Student: Which surface of the target does this antibody Fv cover?

Tutor: Mainly one helix of a head-tail adaptor protein from Streptosporangiaceae, with hydrophobic and charged side chains intermixed, plus neighbouring strands and loops. All structures and outcomes here are computed predictions, untested by experiment.

Student: The target is: MSQWRVLIEENVGSANGKEWRVSDIYEVKGERAEARSIAYELAVRHQPQHPMNQGTRSVYRISDDEYLTTIKGATAKYHYRVVVAELLTLDASEELS

The starting binder is: VH: QVQLVQSGAEVKKPGSSVKVSCKASGGSISNHPLSWVRQAPGQGLEWMGWIMPFLDYTNYAQKFQGRVIITADESSNTAYMELNSLKSEDTAVYYCAKDDVLEDKNSPGQYVFALTIWGQGTMVTVSS VL: DIVLTQTPLSLPVSLGDQASISCRSSQSVQDSNLFNDLHWYLQKPGQSPKLLIYKISNRFSGVPDRFSGSGSGTDFTLKISRVEAEDLGVYFCSQQEFPFKTTFGAGTKLELK

How do we name residues?

Tutor: H: and L: mark the binder's heavy and light chains, and unprefixed residues are the target's. Numbering is sequential along each chain. Each mutant is made from, and compared with, the best design so far, our baseline.

Student: H:Y57 in CDR-H2 touches A33, E34 and S37, while L:F98 in CDR-L3 touches I38, E41 and L42. Where does H:Y57M with L:F98Y stand?

Tutor: Far behind the baseline in predicted binding. The antibody sits differently, with H:M57 against Q47 and L:Y98 hydrogen-bonding to R57. Both leave their helix contacts, but neither swap can be blamed alone.

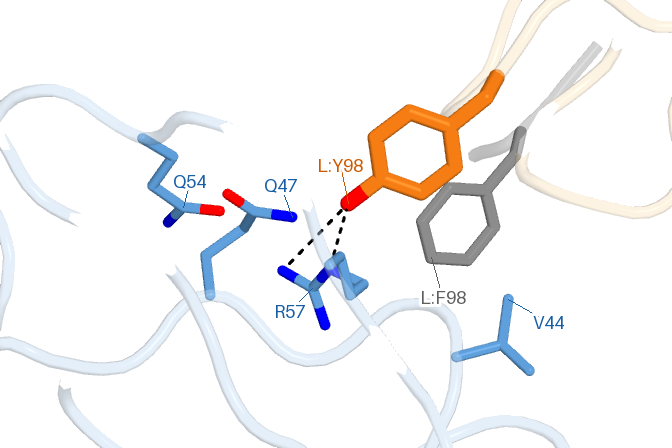
L:F98Y near V44, Q47, Q54 and R57 in the mutant's pose, with the old side chain gray, the new orange and target residues blue. Throughout, dashed lines are the polar contacts of just the one model drawn; the text follows the consensus of the predictions, so the two can differ.

Student: H:F54 rests on Y40 and R61. H:Y111 in CDR-H3 lies against R57 and has a backbone hydrogen bond with R45. What should H:F54I, H:Y57Q and H:Y111D do?

Tutor: They are expected to diminish binding greatly. No reliable pose emerges, perhaps because removing three aromatic rings sacrifices too much packing.

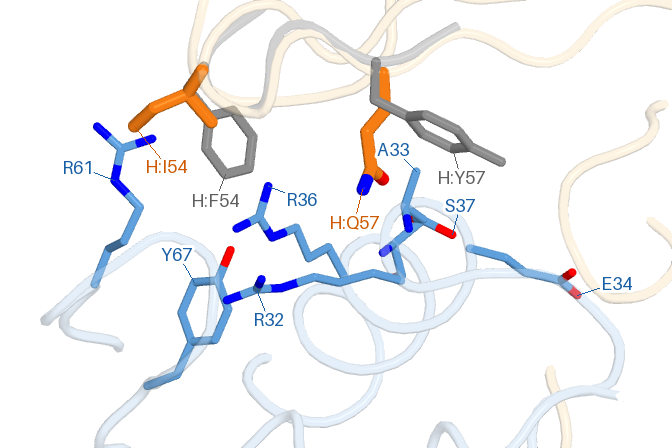
H:Y57Q and H:F54I overlaid on the baseline pose, near A33, S37, R61 and Y67.

Student: H:M52 in CDR-H2 touches S37 and Y40. Is H:M52L with H:Y57T a gain or a loss?

Tutor: A predicted gain, and this becomes the baseline. H:L52 keeps Y40 and H:T57 keeps A33. Fewer contacts don't explain an improvement, though compact side chains may fit more easily beside the helix.

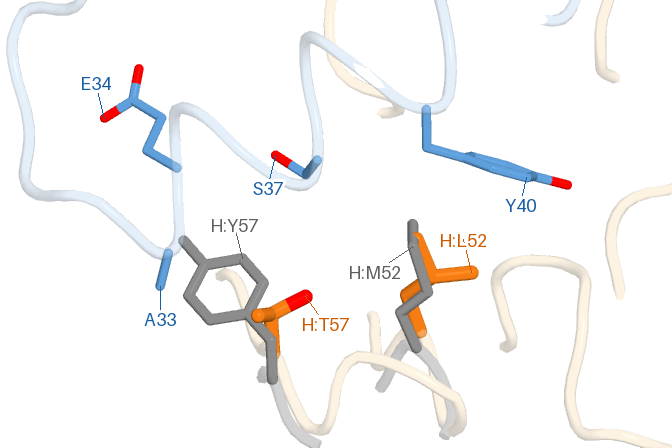
H:Y57T and H:M52L with A33, E34, S37 and Y40.

Student: H:T57 touches A33, L:P99 touches I38, and H:D100 has no lasting contact. With H:T57I, H:D100E and L:P99Y, is the complex more or less stable?

Tutor: Much less stable, as modelled. The pose shifts, and none of the new residues holds a contact. Tyrosine may be too bulky for the proline's place, but its effect isn't isolated.

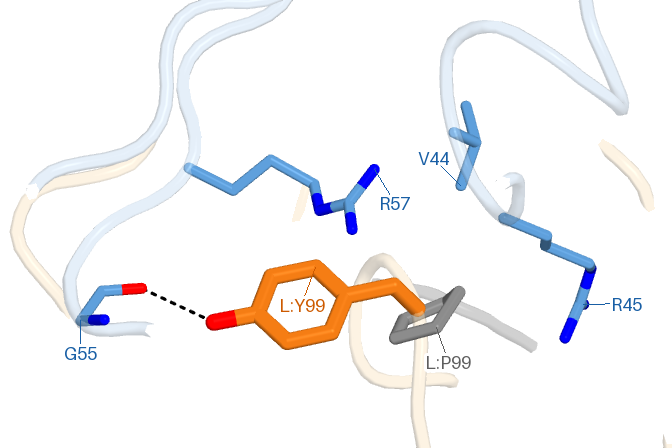
L:P99Y in the mutant's pose, with V44, R45, G55 and R57.

Student: H:N31 in CDR-H1 has a backbone hydrogen bond with Y40, while H:D99 and L:V29 make no consistent contact. Where do H:N31D, H:D99E and L:V29I leave us?

Tutor: Behind the baseline in predicted binding. The backbone bond survives and the other two positions still don't engage, so contacts offer no explanation.

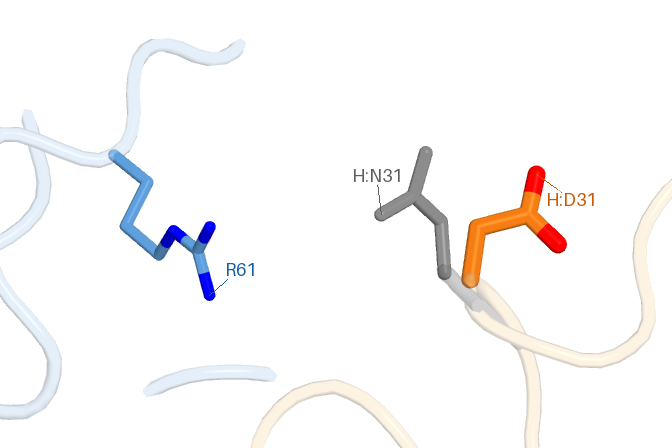
H:N31D with R61.

Student: H:V101 touches V44, and L:D37 in CDR-L1 forms a salt bridge with R45. What is expected of H:V101L with L:D37H?

Tutor: Sharply diminished binding is expected, with no dependable pose. Histidine lacks the negative charge that complements R45, a plausible cause, although leucine could also crowd V44.

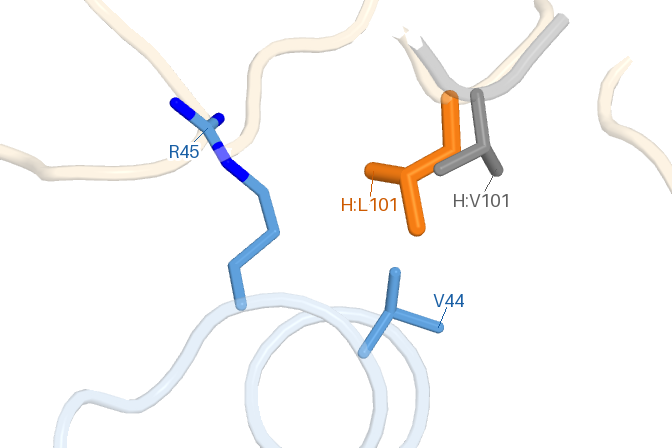
H:V101L overlaid on the baseline pose, with V44 and R45.

Student: H:F113 in CDR-H3 nestles among Y40, E41, V44 and R45. Is H:F113G with L:D37N, at that salt bridge, a gain or a loss?

Tutor: A large predicted loss, and the binder's placement becomes uncertain. Glycine removes a central ring and asparagine neutralises R45's partner. Either could be responsible.

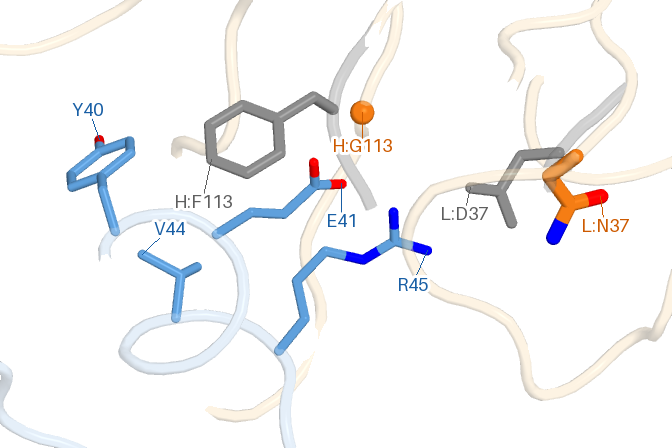
H:F113G and L:D37N overlaid on the baseline pose, with Y40, E41, V44 and R45.

Student: H:F54 now touches Y40, R61 and Y67. L:F98 touches I38, E41 and L42, and L:P99 touches I38. How stable is the complex with H:F54M, L:F98Y and L:P99N?

Tutor: More stable, by prediction, so all three carry forward. H:M54 keeps Y40 and R61, adding a backbone hydrogen bond with R61. L:Y98 touches only I38, and H:F113 loses E41. L:N99 keeps I38, hydrogen-bonds to S37 and makes a backbone bond with E41. Unlike proline, asparagine has a backbone NH to donate. The new bonds may together outweigh the lost packing.

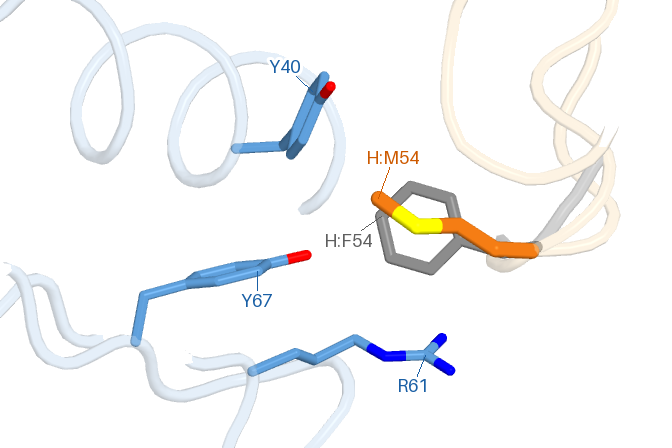
H:F54M with Y40, R61 and Y67.

Student: H:L52 touches Y40, and H:L55 lies against R36 and D64. Where does H:L52M with H:L55W stand?

Tutor: Behind the baseline, the prediction says. H:M52 keeps Y40, while H:W55 adds S37, Y40 and a hydrogen bond to Y67. Elsewhere some packing is gained, but H:W50 and H:T57 lose their helix contacts, L:N99 loses its S37 bond, and L:D37 nears the like-charged E41. The bulky tryptophan may be nudging the interface out of register.

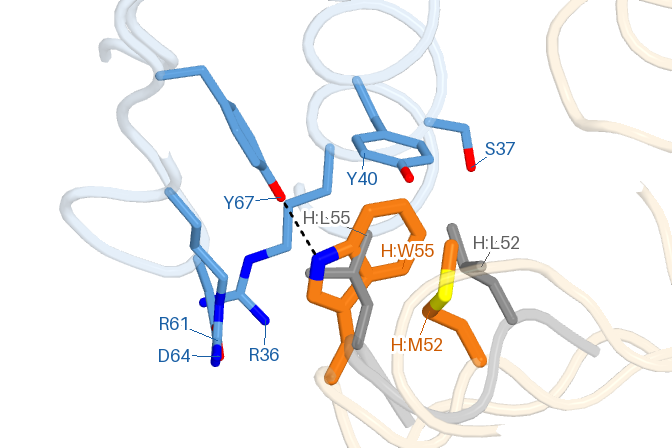
H:L55W and H:L52M with R36, S37, Y40, D64 and Y67.

Student: H:H32 hydrogen-bonds to Y40, H:L52 touches it too, and H:Y111 meets R45 and R57. What should H:H32P, H:L52P and H:Y111L do?

Tutor: They are expected to weaken binding severely. There is no convincing pose. The prolines may distort their loops, and leucine cannot offer R57 an aromatic face.

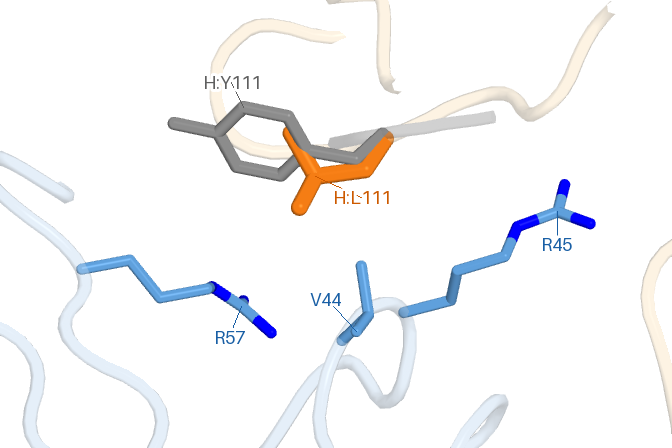
H:Y111L overlaid on the baseline pose, with V44, R45 and R57.

Student: L:F35 covers E41, L42 and R45. Is L:F35A with H:Y111D, beside R57, a gain or a loss?

Tutor: A heavy predicted loss, with the pose unresolved. Aspartate near arginines might seem attractive, but charge apparently cannot make up for losing both rings.

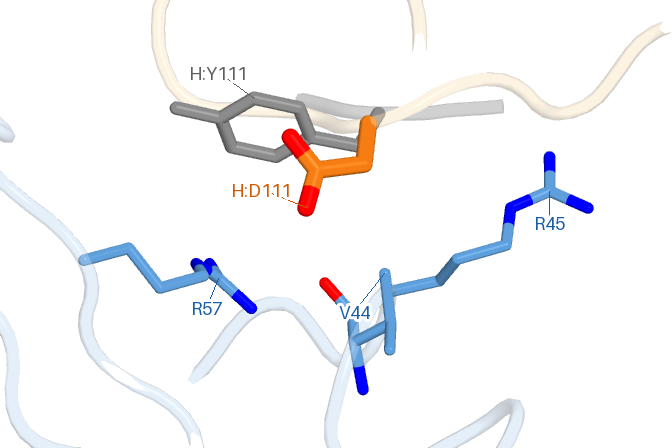
H:Y111D overlaid on the baseline pose, with V44, R45 and R57.

Student: H:T57 touches A33, and L:N33 in CDR-L1 grazes Y26. Would H:T57R with L:N33T make the complex more or less stable?

Tutor: Far less stable in the model. Those contacts persist, but H:L55 leaves R36 and D64, H:G109 loses its backbone bond with Q47, and L:K55 approaches the similarly positive R45. Accommodating a long arginine may disturb the wider fit.

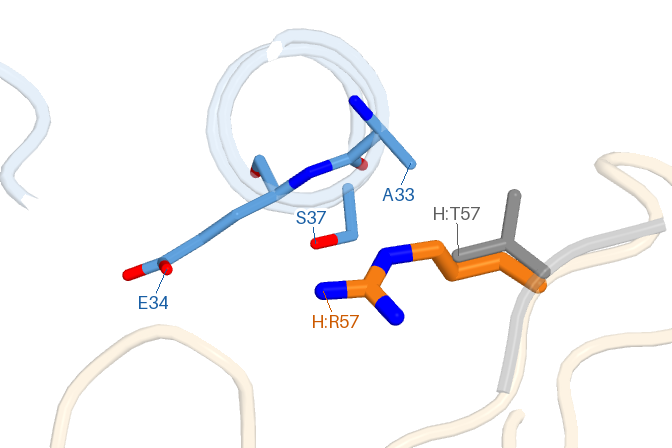
H:T57R with A33, E34 and S37.

Student: L:N99 bonds with S37 and E41 and touches I38, while L:F100 rests on Y40 and E41. Where does L:N99L with L:F100E land?

Tutor: Far behind in predicted binding, without a trustworthy pose. Leucine's side chain cannot hydrogen-bond, and glutamate replaces a ring with a charge that E41 probably repels.

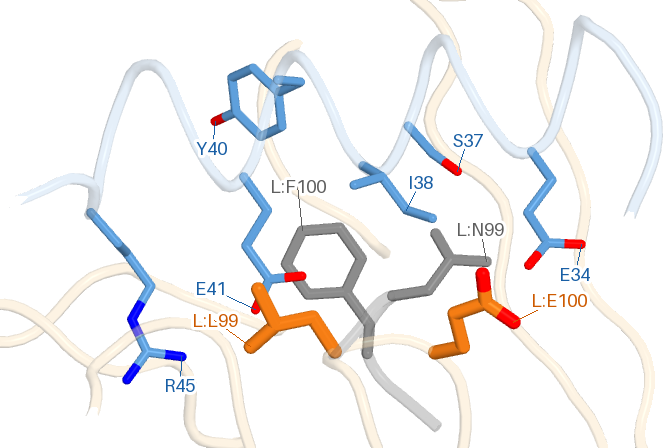
L:N99L and L:F100E overlaid on the baseline pose, near S37, I38, Y40 and E41.

Student: H:H32 hydrogen-bonds to Y40, and L:N33 only brushes Y26. What is the expected effect of H:H32Y with L:N33Y?

Tutor: They are expected to enhance binding, and both join the baseline. H:Y32 hardly reaches Y40, but L:Y33 lies against Y26 and hydrogen-bonds to the backbone of E27. That added grip on the strand plausibly helps, though the swaps aren't tested separately.

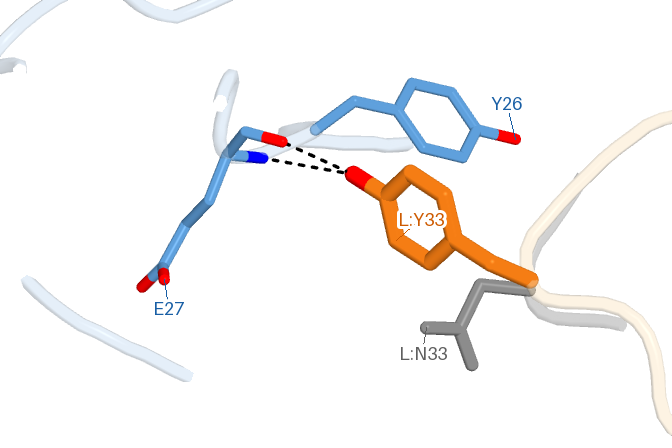
L:N33Y with Y26 and E27.

Student: L:L34 also touches Y26. Is L:L34G with the reversal L:Y33N a gain or a loss?

Tutor: A predicted loss. L:N33 holds no contact, and L:G34 makes a backbone bond with R45 instead. That seemingly fails to compensate for uncovering Y26.

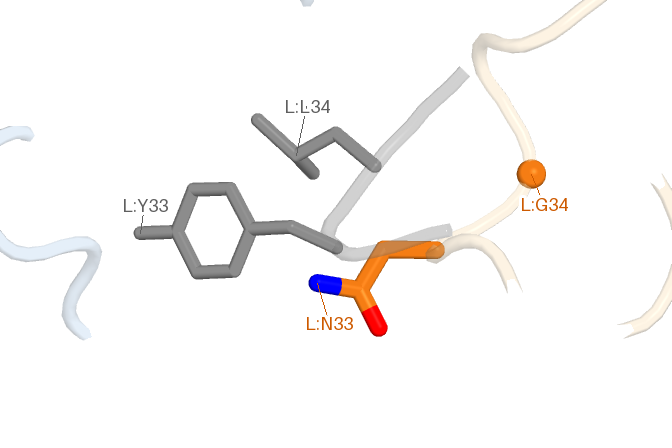
L:L34G and L:Y33N, with the baseline overlaid on the mutant's pose.

Student: H:L52 touches Y40, and H:F113 currently meets Y40, E41, V44 and R45. Is the complex more or less stable with H:L52F and H:F113M?

Tutor: It is predicted to be much less stable, with no clear placement. Phenylalanine may crowd Y40, and flexible methionine may be a poor substitute for the central flat ring.

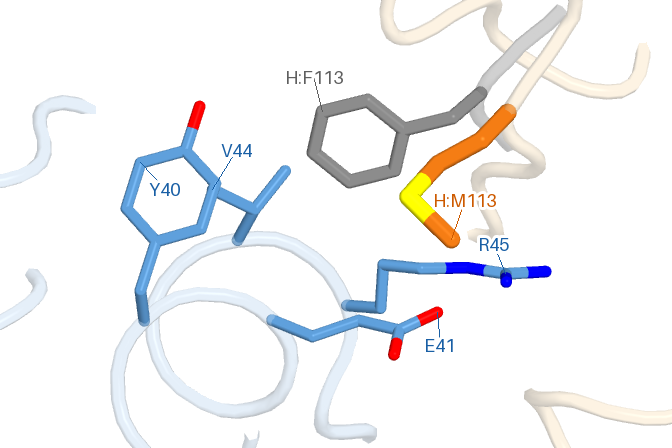
H:F113M overlaid on the baseline pose, with Y40, E41, V44 and R45.

Student: Which design is best overall?

Tutor: The one carrying H:H32Y, H:M52L, H:F54M, H:Y57T, L:N33Y, L:F98Y and L:P99N. Its predicted binding is far better than the start's, and its interface is confidently modelled.

Its sequence is: VH: QVQLVQSGAEVKKPGSSVKVSCKASGGSISNYPLSWVRQAPGQGLEWMGWILPMLDTTNYAQKFQGRVIITADESSNTAYMELNSLKSEDTAVYYCAKDDVLEDKNSPGQYVFALTIWGQGTMVTVSS VL: DIVLTQTPLSLPVSLGDQASISCRSSQSVQDSYLFNDLHWYLQKPGQSPKLLIYKISNRFSGVPDRFSGSGSGTDFTLKISRVEAEDLGVYFCSQQEYNFKTTFGAGTKLELK

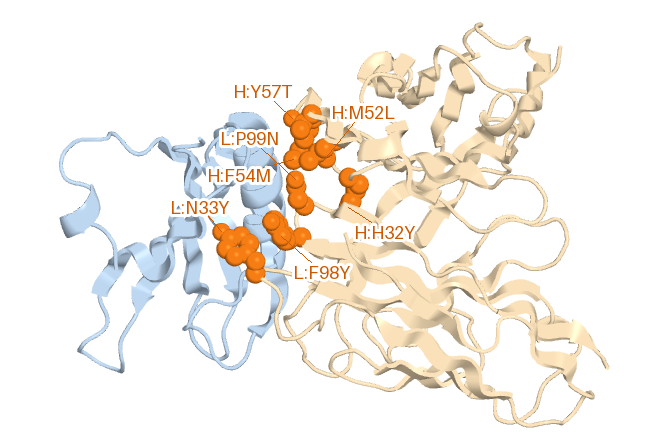
The final complex, target pale blue and binder pale orange, with side chains changed from the start as orange spheres.

Student: So what does this target want from a binder?

Tutor: Since the swaps come in groups, individual preferences are inferences. The predictions favor aromatic rings at H:F113, L:F35 and L:F100 over the helix from Y40 to R45, another at H:Y111 against R57, and a negative charge at L:D37 facing R45. Around that core, they favor compact H:L52 and H:T57, flexible H:M54 by R61, hydrogen-bonding L:N99 by S37 and E41, and L:Y33 with L:L34 covering Y26. They disfavor stripping the core rings, neutralising the salt bridge, placing an acid beside E41, putting prolines into the loops around Y40, and adding bulk to CDR-H2.